# Minibinder variants against an aardvark interleukin family protein

The target is an interleukin family protein from Orycteropus afer afer, or possibly one domain of it.

Target sequence: MTFFLCSVQARSIKRCSPSMDTNPVKESFQGIKGAIQTKDTLKNVTILSNLHSIKVLSPLDMCCVTRELLEFYVERVFKYREKLSLQISRAVSSISNSFLALQRTVQPCKEHNLCPCSEEATDATRNINNNYEELEVQSAVIKSLGELDVFIAWIDKNYHQETSTA

Starting binder sequence: GPAAEMDRLGRELEEAARASAAAGDAEGFNDVYAPLFFELWPVYEGADDEDEEAARQRLIRIVRRLQELTPSFGRAQRVFRMILEVLQ

Predicted complex (target, then binder):
Amino acid sequence: MTFFLCSVQARSIKRCSPSMDTNPVKESFQGIKGAIQTKDTLKNVTILSNLHSIKVLSPLDMCCVTRELLEFYVERVFKYREKLSLQISRAVSSISNSFLALQRTVQPCKEHNLCPCSEEATDATRNINNNYEELEVQSAVIKSLGELDVFIAWIDKNYHQETSTA
Amino acid sequence: GPAAEMDRLGRELEEAARASAAAGDAEGFNDVYAPLFFELWPVYEGADDEDEEAARQRLIRIVRRLQELTPSFGRAQRVFRMILEVLQ
Repeated sequence: MTFFLCSVQARSIKRCSPSMDTNPVKESFQGIKGAIQTKDTLKNVTILSNLHSIKVLSPLDMCCVTRELLEFYVERVFKYREKLSLQISRAVSSISNSFLALQRTVQPCKEHNLCPCSEEATDATRNINNNYEELEVQSAVIKSLGELDVFIAWIDKNYHQETSTA
Repeated sequence: GPAAEMDRLGRELEEAARASAAAGDAEGFNDVYAPLFFELWPVYEGADDEDEEAARQRLIRIVRRLQELTPSFGRAQRVFRMILEVLQ
């Protein structure tokens, strides 16, 4: 039996370090940050609580965490925008479109199996989903929206970090 | 060139692995390893098509060497195994 598949996989392996433009999300989020904070009554709870402690040890693992969190926001958070005030709903619609664009930048990596998840990355994303599921859905949505700046900062740190000489 | 740059980064990674393993410092290794590997990966990805296989084999050798030097670093070992599965 043979064989190997045609060599397509080898040629595609290098397309997994996309440039991630987070500016549209930042701009839309600034417009609703205050309103989100006013609606968030659970001050001692954090859904992305372990995100800063994730040590990403490879670009493959970074892709995994990024893809999982983009999907988390699209599938678990932004779907509830019609239950929010008009101001917040409009901003969330814009953010959702930007997230779909970000998902498209990582799609080639996913299609070519360049987004494998380490055990640590899997555990971290599972914890985030568990934190979300422990709350009533409207509260979880509001908290997750309020934590967009945490996720965006994490993306910027990992995708836009420049080595500096000191 | 790219091969020389990969070799330089590979030596820096190996030195970090030896020092961290001698100290038993898995967390310190993760802190030093990550920036160096994130510098290495774009050099590998930038290899010309004619050199792509050689660059891939060079990266495999680097990761295997790191694997050998850090047998007690469980998180690093899992990540190295994952990388090798993708590269091989």

All structures and binding outcomes here are computed predictions, with no affinity measurements behind them.

## Binder helix 2 and the target's Lys55–Met62 stretch

The first variant combines Glu27Tyr, Phe38Tyr, Ala47Gly and Val86Phe. Binder Phe38 lies against target Val56, Ser58, Pro59 and Met62, and Val86 against Leu60; Glu27 grazes target Lys55, while Ala47 has no stable contact. Where these changes are made, predicted affinity drops steeply. No reliable complex emerges, and no single change can be blamed.

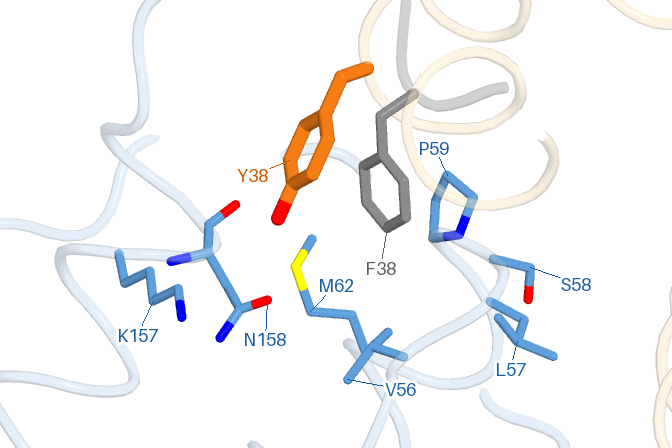
Phe38Tyr overlaid on the parent's pose near target Val56, Pro59 and Met62, with the old side chain gray, the new one orange and target residues blue. Only one of the repeated predictions is pictured each time, with dashes for its possible hydrogen bonds; the text goes by what most predictions agree on, which may be fewer bonds.

Val32Arg replaces a helix 2 residue with no lasting target contact. The variant, modelled in complex with the target, is seemingly a stronger binder and becomes the parent sequence. Arg32 makes no lasting contact either, so the interface does not explain the gain.

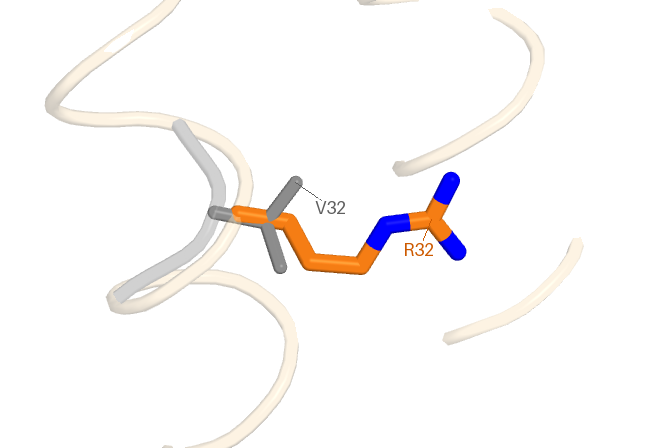
Val32Arg, with no target residue near enough to be drawn.

Next come Phe38Val, Glu45Phe, Arg78Tyr and Val79Leu. Besides the Phe38 contacts, these affect Glu45's hydrogen bonds to the target backbone at Lys14 and Cys16, Arg78's salt bridges to target Glu119 and Glu120, and Val79's contact with target Leu57. Through these changes, predicted affinity falls sharply. The binder has no dependable placement, perhaps because polar and nonpolar contacts are disturbed together.

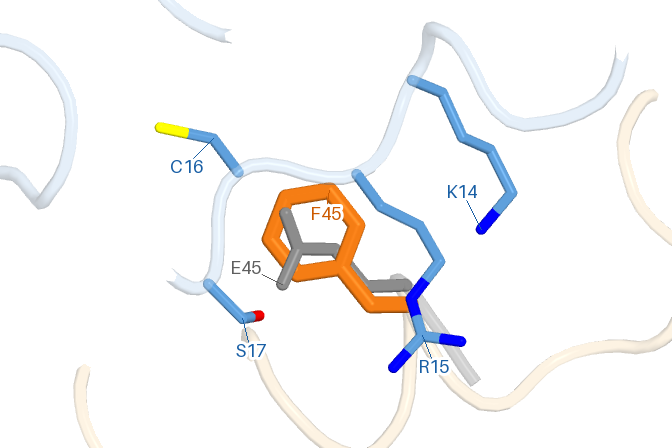
Glu45Phe overlaid on the parent's pose beside target Lys14, Arg15, Cys16 and Ser17.

Phe38Asn alone replaces the ring lying on target Val56, Ser58, Pro59, Met62 and Glu162. Predicted engagement of the target wanes greatly. Asn38 only brushes Pro59 and Met62, although binder Tyr44 gains contacts with target Lys14 and Arg15. In this background, a small amide probably leaves too much nonpolar surface uncovered.

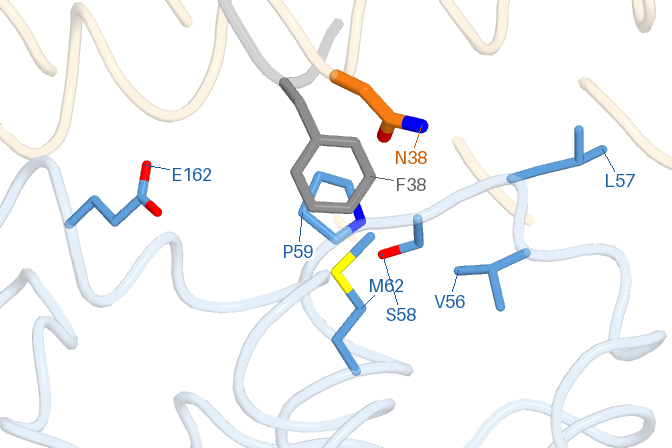
Phe38Asn beside target Val56, Ser58, Pro59 and Met62.

Asn30Glu and Val86Ala alter residues that rest, respectively, on target Leu57 and on target Leu60 and Pro116. The resulting binder is predicted to be tighter than the parent sequence, which it replaces. Glu30 keeps Leu57 and adds a salt bridge to target Lys55, Ala86 only skims the target, and binder Phe38 gains Leu57. The new charge pair is a plausible cause, though neither change is isolated.

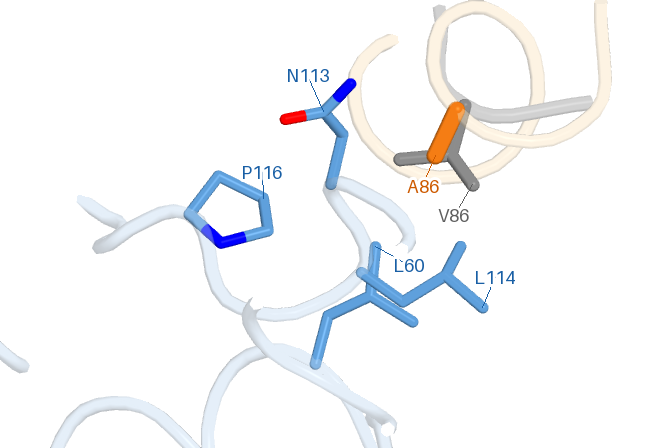
Val86Ala near target Leu60, Asn113, Leu114 and Pro116.

Tyr33Val, Phe37His, Trp41Phe and Pro42Thr all fall in helix 2. Tyr33 hydrogen-bonds to the backbone of target Leu57, Phe37 covers target Ser58 and Pro59, Trp41 covers Pro59 and Leu60, and Pro42 grazes target Lys14 and Ser17. Where these changes are made, computed affinity plunges. No credible pose is found, possibly because the aromatic face shrinks and loses its hydrogen bond.

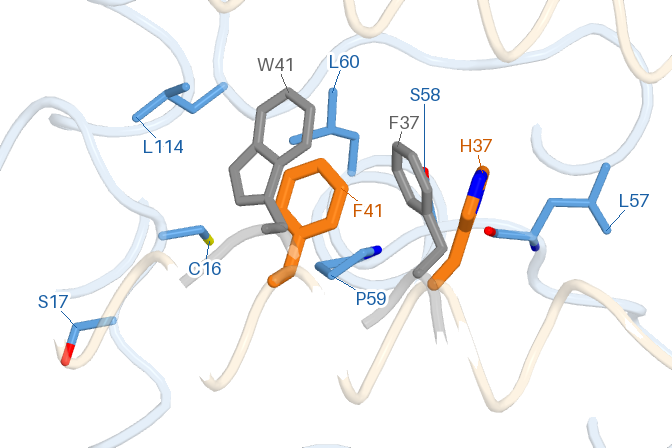
Trp41Phe and Phe37His near target Ser58, Pro59 and Leu60.

## Polar contacts at target Arg15, Cys16 and Lys55

Phe38Asn is now paired with Glu45Asn. Binder Phe38 spans target Val56 through Pro59 and Met62, while Glu45 leans on target Arg15 and hydrogen-bonds to the Arg15 and Cys16 backbone. The modelled variant is seemingly a much weaker binder. Asn45 still bonds to both residues, but Asn38 merely grazes Pro59, and binder Arg75 no longer rests on target Glu120. Uncompensated loss of the ring is the likely main cost.

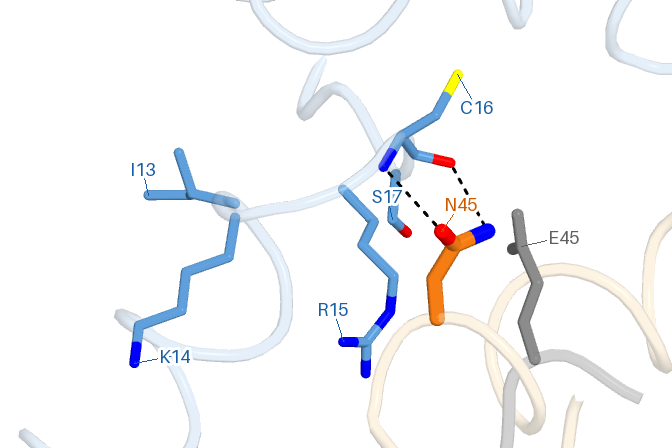
Glu45Asn beside target Lys14, Arg15, Cys16 and Ser17.

Glu30Asp shortens the side chain that touches target Leu57 and pairs with target Lys55. Through this change, predicted affinity falls. Asp30 keeps Leu57 but loses the salt bridge, suggesting that the charge needs glutamate's extra methylene to reach the lysine.

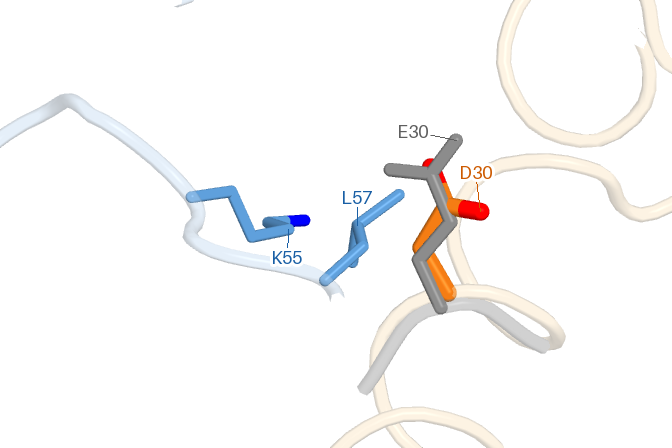
Glu30Asp beside target Lys55 and Leu57.

Glu45Asn alone replaces the acid that meets target Arg15 and Cys16. Predicted engagement of the target wanes. Asn45 hydrogen-bonds to the backbone of target Lys14 and Cys16 but leaves Arg15, and binder Phe38 loses target Leu57. Without other changes, the shorter, neutral residue may hold this basic loop less well.

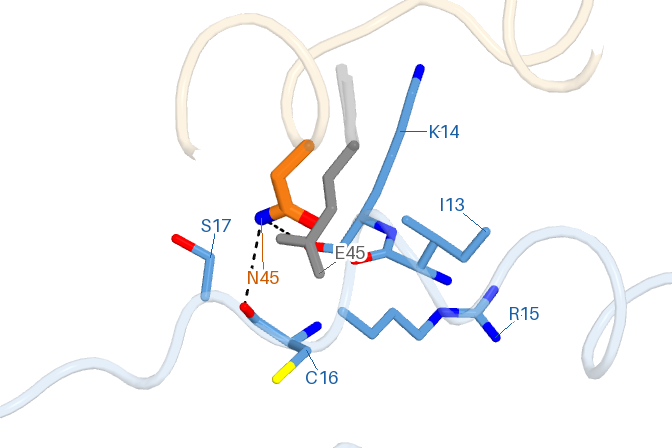
Glu45Asn with target Ile13 through Ser17.

Tyr33Phe and Met82Ser are tested together with Phe38Asn and Glu45Asn. Beyond the contacts at positions 38 and 45, Tyr33 bonds to the backbone of target Leu57, and Met82 lies on target Pro116 and Ser118. The resulting binder is predicted to be far looser than the parent sequence. Phe33 lacks the hydroxyl for that bond, Ser82 hardly reaches the target, and Asn38 trades the ring's contacts for a backbone hydrogen bond to target Gln161. These losses apparently outweigh a new salt bridge from binder Asp49 to target Lys14.

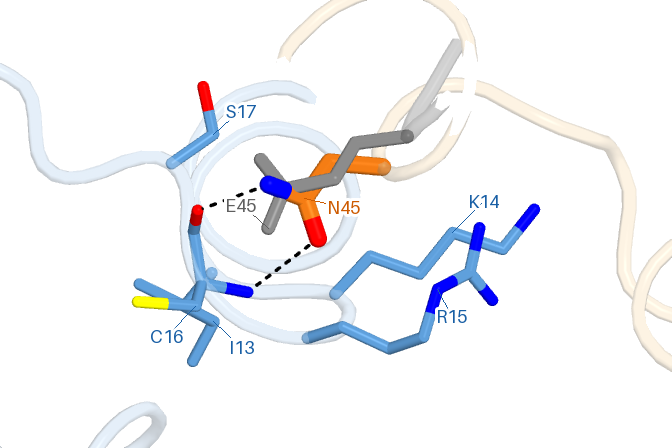
Glu45Asn near target Arg15 and Cys16.

## Binder helices 2 and 4 around target Leu57, Pro59 and Glu120

Phe37Leu accompanies Arg75Asp. Phe37 sits on target Ser58 and Pro59; Arg75 touches target Leu57, bonds to the Lys55 backbone and forms a salt bridge with Glu120. Where both changes are made, predicted affinity drops severely. No reliable complex results. An acid facing Glu120 could be repelled, though the lost ring may also matter.

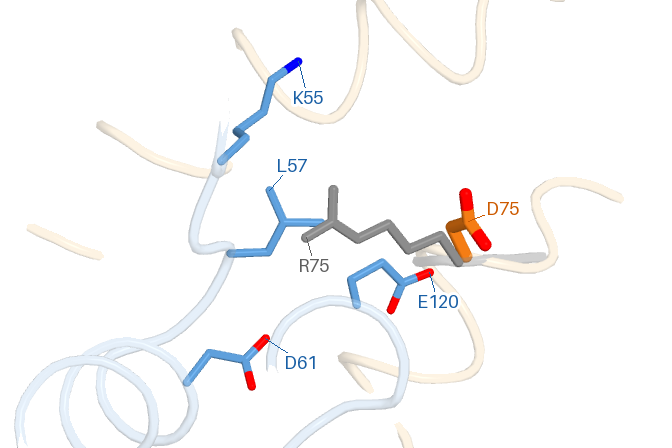
Arg75Asp overlaid on the parent's pose near target Lys55, Leu57, Asp61 and Glu120.

Phe38Asn is tested singly in the current parent sequence, where the ring covers target Val56 through Pro59 and Met62. The modelled variant is seemingly a far weaker binder. It has no dependable pose, again suggesting that this background relies on the ring.

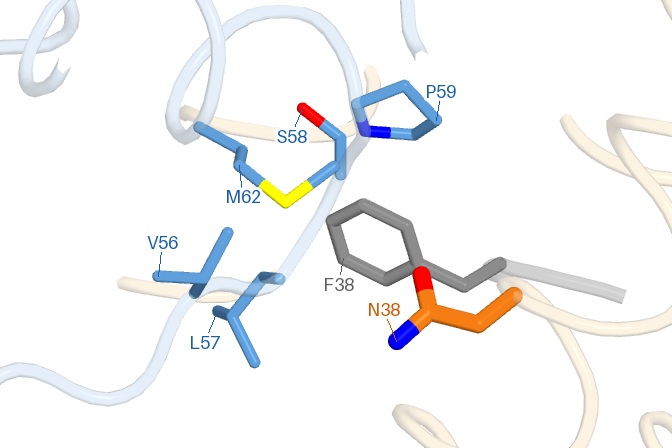
Phe38Asn with target Val56 through Pro59 and Met62.

Phe38Met, Arg75His, Arg78Lys and Ala86Ile follow. They affect the same ring, both arginines paired with target Glu120, and an alanine that skims target Leu60, Asn113 and Leu114. Through these changes, computed affinity falls steeply. The binder cannot be placed with confidence, so broadly similar chemistry seems insufficient here, although the individual effects are unknown.

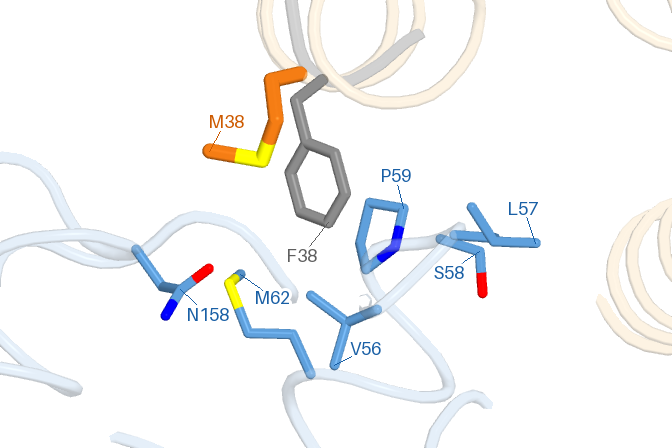
Phe38Met overlaid on the parent's pose near target Val56, Pro59 and Met62.

Arg75Tyr and Met82Asn replace helix 4 residues that respectively pair with target Glu120 and rest on target Pro116 and Ser118. Predicted engagement of the target wanes greatly. Tyr75 keeps contacts with target Lys55, Leu57 and Glu120 but cannot form the salt bridge, and Asn82 touches the target only lightly. Lost charge pairing and lost nonpolar contact may both contribute.

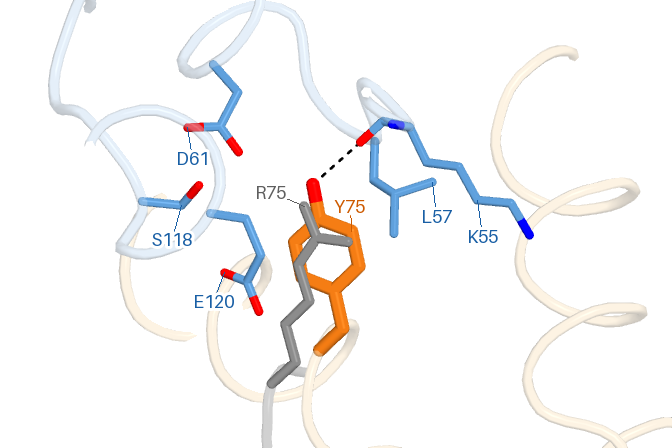
Arg75Tyr near target Lys55, Leu57 and Glu120.

## The target's Arg11–Ser17 loop and its neighbors

Ala34Val, Phe38Asn, Glu45Asn and Glu52Met are combined. Ala34 grazes target Val56 and Leu57, Phe38 covers the patch around target Pro59, Glu45 bonds to target Arg15 and Cys16, and Glu52 just reaches Arg15. The resulting binder is predicted to be tighter than the parent sequence, and all four changes are carried forward.

Val34 now rests on Leu57, and Met52 on target Ile13 and Arg15, while Asn38 only brushes Pro59. Binder Trp41, Asn45 and Ala47 hydrogen-bond to the Arg15–Cys16 segment, although Tyr33 and Arg75 lose some contacts. Because the two asparagine changes fared poorly together before, Val34 and Met52, singly or jointly, account for the difference. Their nonpolar contacts may support a firmer hold on the loop that makes the ring dispensable.

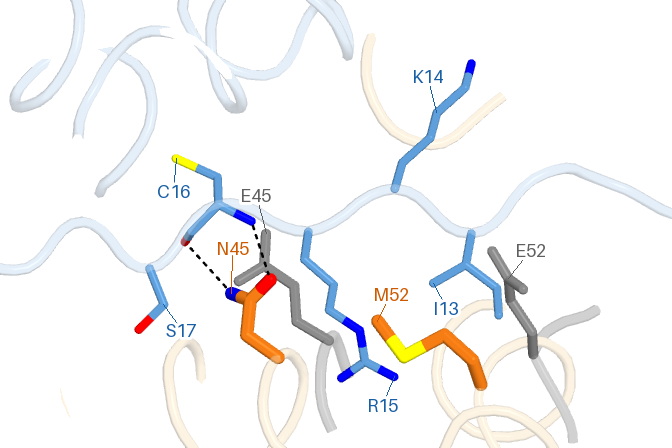
Glu45Asn and Glu52Met beside target Ile13, Arg15, Cys16 and Ser17.

Leu87Trp enlarges a helix 4 residue with no stable target contact. Where this change is made, predicted affinity drops sharply. Trp87 bonds to the backbone of target Lys14 and touches Leu60 and Leu114, but binder Trp41 loses its bond to target Cys16, Asn45 no longer rests on Cys16, and Ile83 leaves target Ser58. The bulky ring seems to gain contacts by displacing more useful ones.

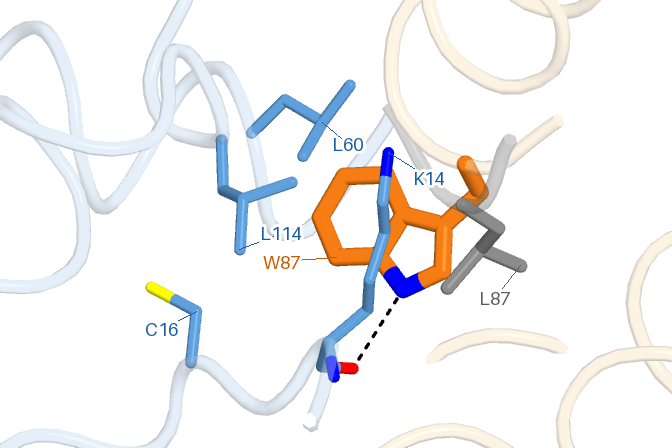
Leu87Trp among target Lys14, Cys16, Leu60 and Leu114.

Tyr33Val, Phe37Arg, Ala47Glu and Leu87Asp come next. Tyr33 bonds to target Leu57, Phe37 rests on target Pro59, and the Ala47 backbone bonds to target Arg15; Leu87 has no lasting contact. The modelled variant is seemingly a much weaker binder. No credible pose emerges, perhaps because further aromatic losses strip a face already lacking Phe38.

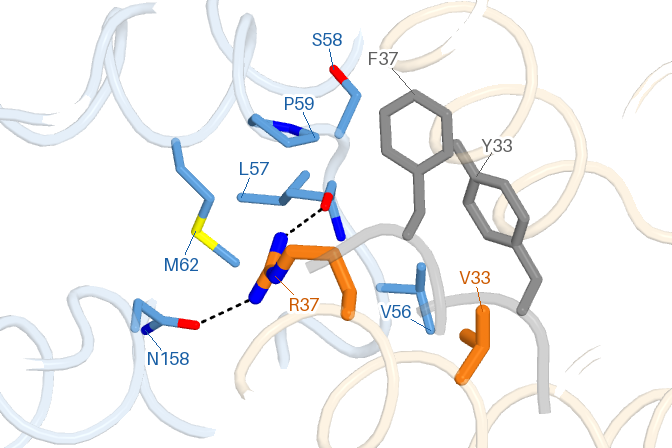
Phe37Arg and Tyr33Val near target Leu57, Ser58 and Pro59.

Met52Glu, Glu53Tyr, Arg56Gly and Met82Leu span helices 3 and 4. Met52 lies on target Ile13 and Arg15, Glu53 pairs with target Arg11, Arg56 touches Arg11 despite their like charge, and Met82 covers target Pro116 through Ser118. Through these changes, predicted affinity falls greatly. Glu52 gains a salt bridge to Arg15 but leaves Ile13, Tyr53 and Gly56 lose the target, and Leu82 retains Pro116 and Ser118. Binder Asp49 loses its salt bridge to Arg15, and Trp41 its bond to target Cys16. A loosened hold on the loop is a likely cause, and glycine may also destabilize helix 3.

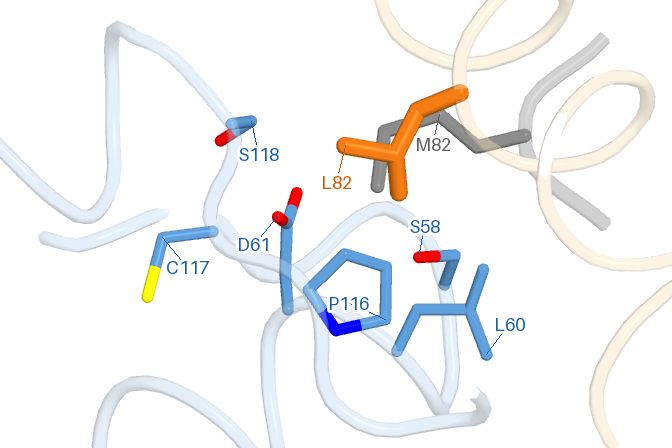
Met82Leu near target Leu60, Pro116, Cys117 and Ser118.

## What the target wants from a binder

The best design carries Asn30Glu, Val32Arg, Ala34Val, Phe38Asn, Glu45Asn, Glu52Met and Val86Ala. It is predicted to bind far better than the starting design, with a confidently modelled interface.

Final binder sequence: GPAAEMDRLGRELEEAARASAAAGDAEGFEDRYVPLFNELWPVYNGADDEDMEAARQRLIRIVRRLQELTPSFGRAQRVFRMILEALQ

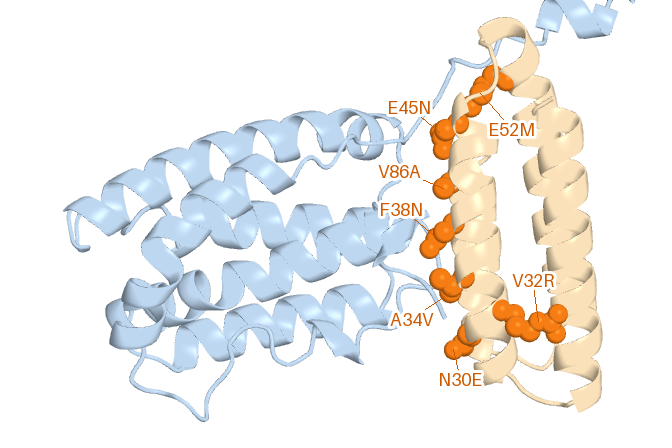
The whole final complex, with the target pale blue, the binder pale orange and side chains that differ from the start as orange spheres.

The predictions favor nonpolar cover for target Leu57, Pro59 and Leu60, supplied by binder Val34, Phe37, Trp41, Val79 and Ile83, with the Tyr33 hydroxyl available to bond to the Leu57 backbone. Binder Met82 extends this cover to target Pro116. At the edges, they favor acids at binder positions 30 and 31 for target Lys55, with glutamate preferred over aspartate at 30. Arginines at 75 and 78, the latter paired with target Glu120, persist in every improved design.

The target's Arg11–Ser17 loop appears to suit hydrogen bonds from binder Trp41, Asn45 and Ala47, a nonpolar Met52 against its Ile13, and the acids Asp49 and Glu53 opposite its Arg15 and Arg11.

The predictions argue against tryptophan at binder position 87 and, less specifically, against combinations that replace Tyr33, Phe37, Arg75 or Met82. Asparagine at 38 or 45 is favored only in the combination that includes Val34 and Met52; in the earlier backgrounds, the models prefer Phe38 and Glu45.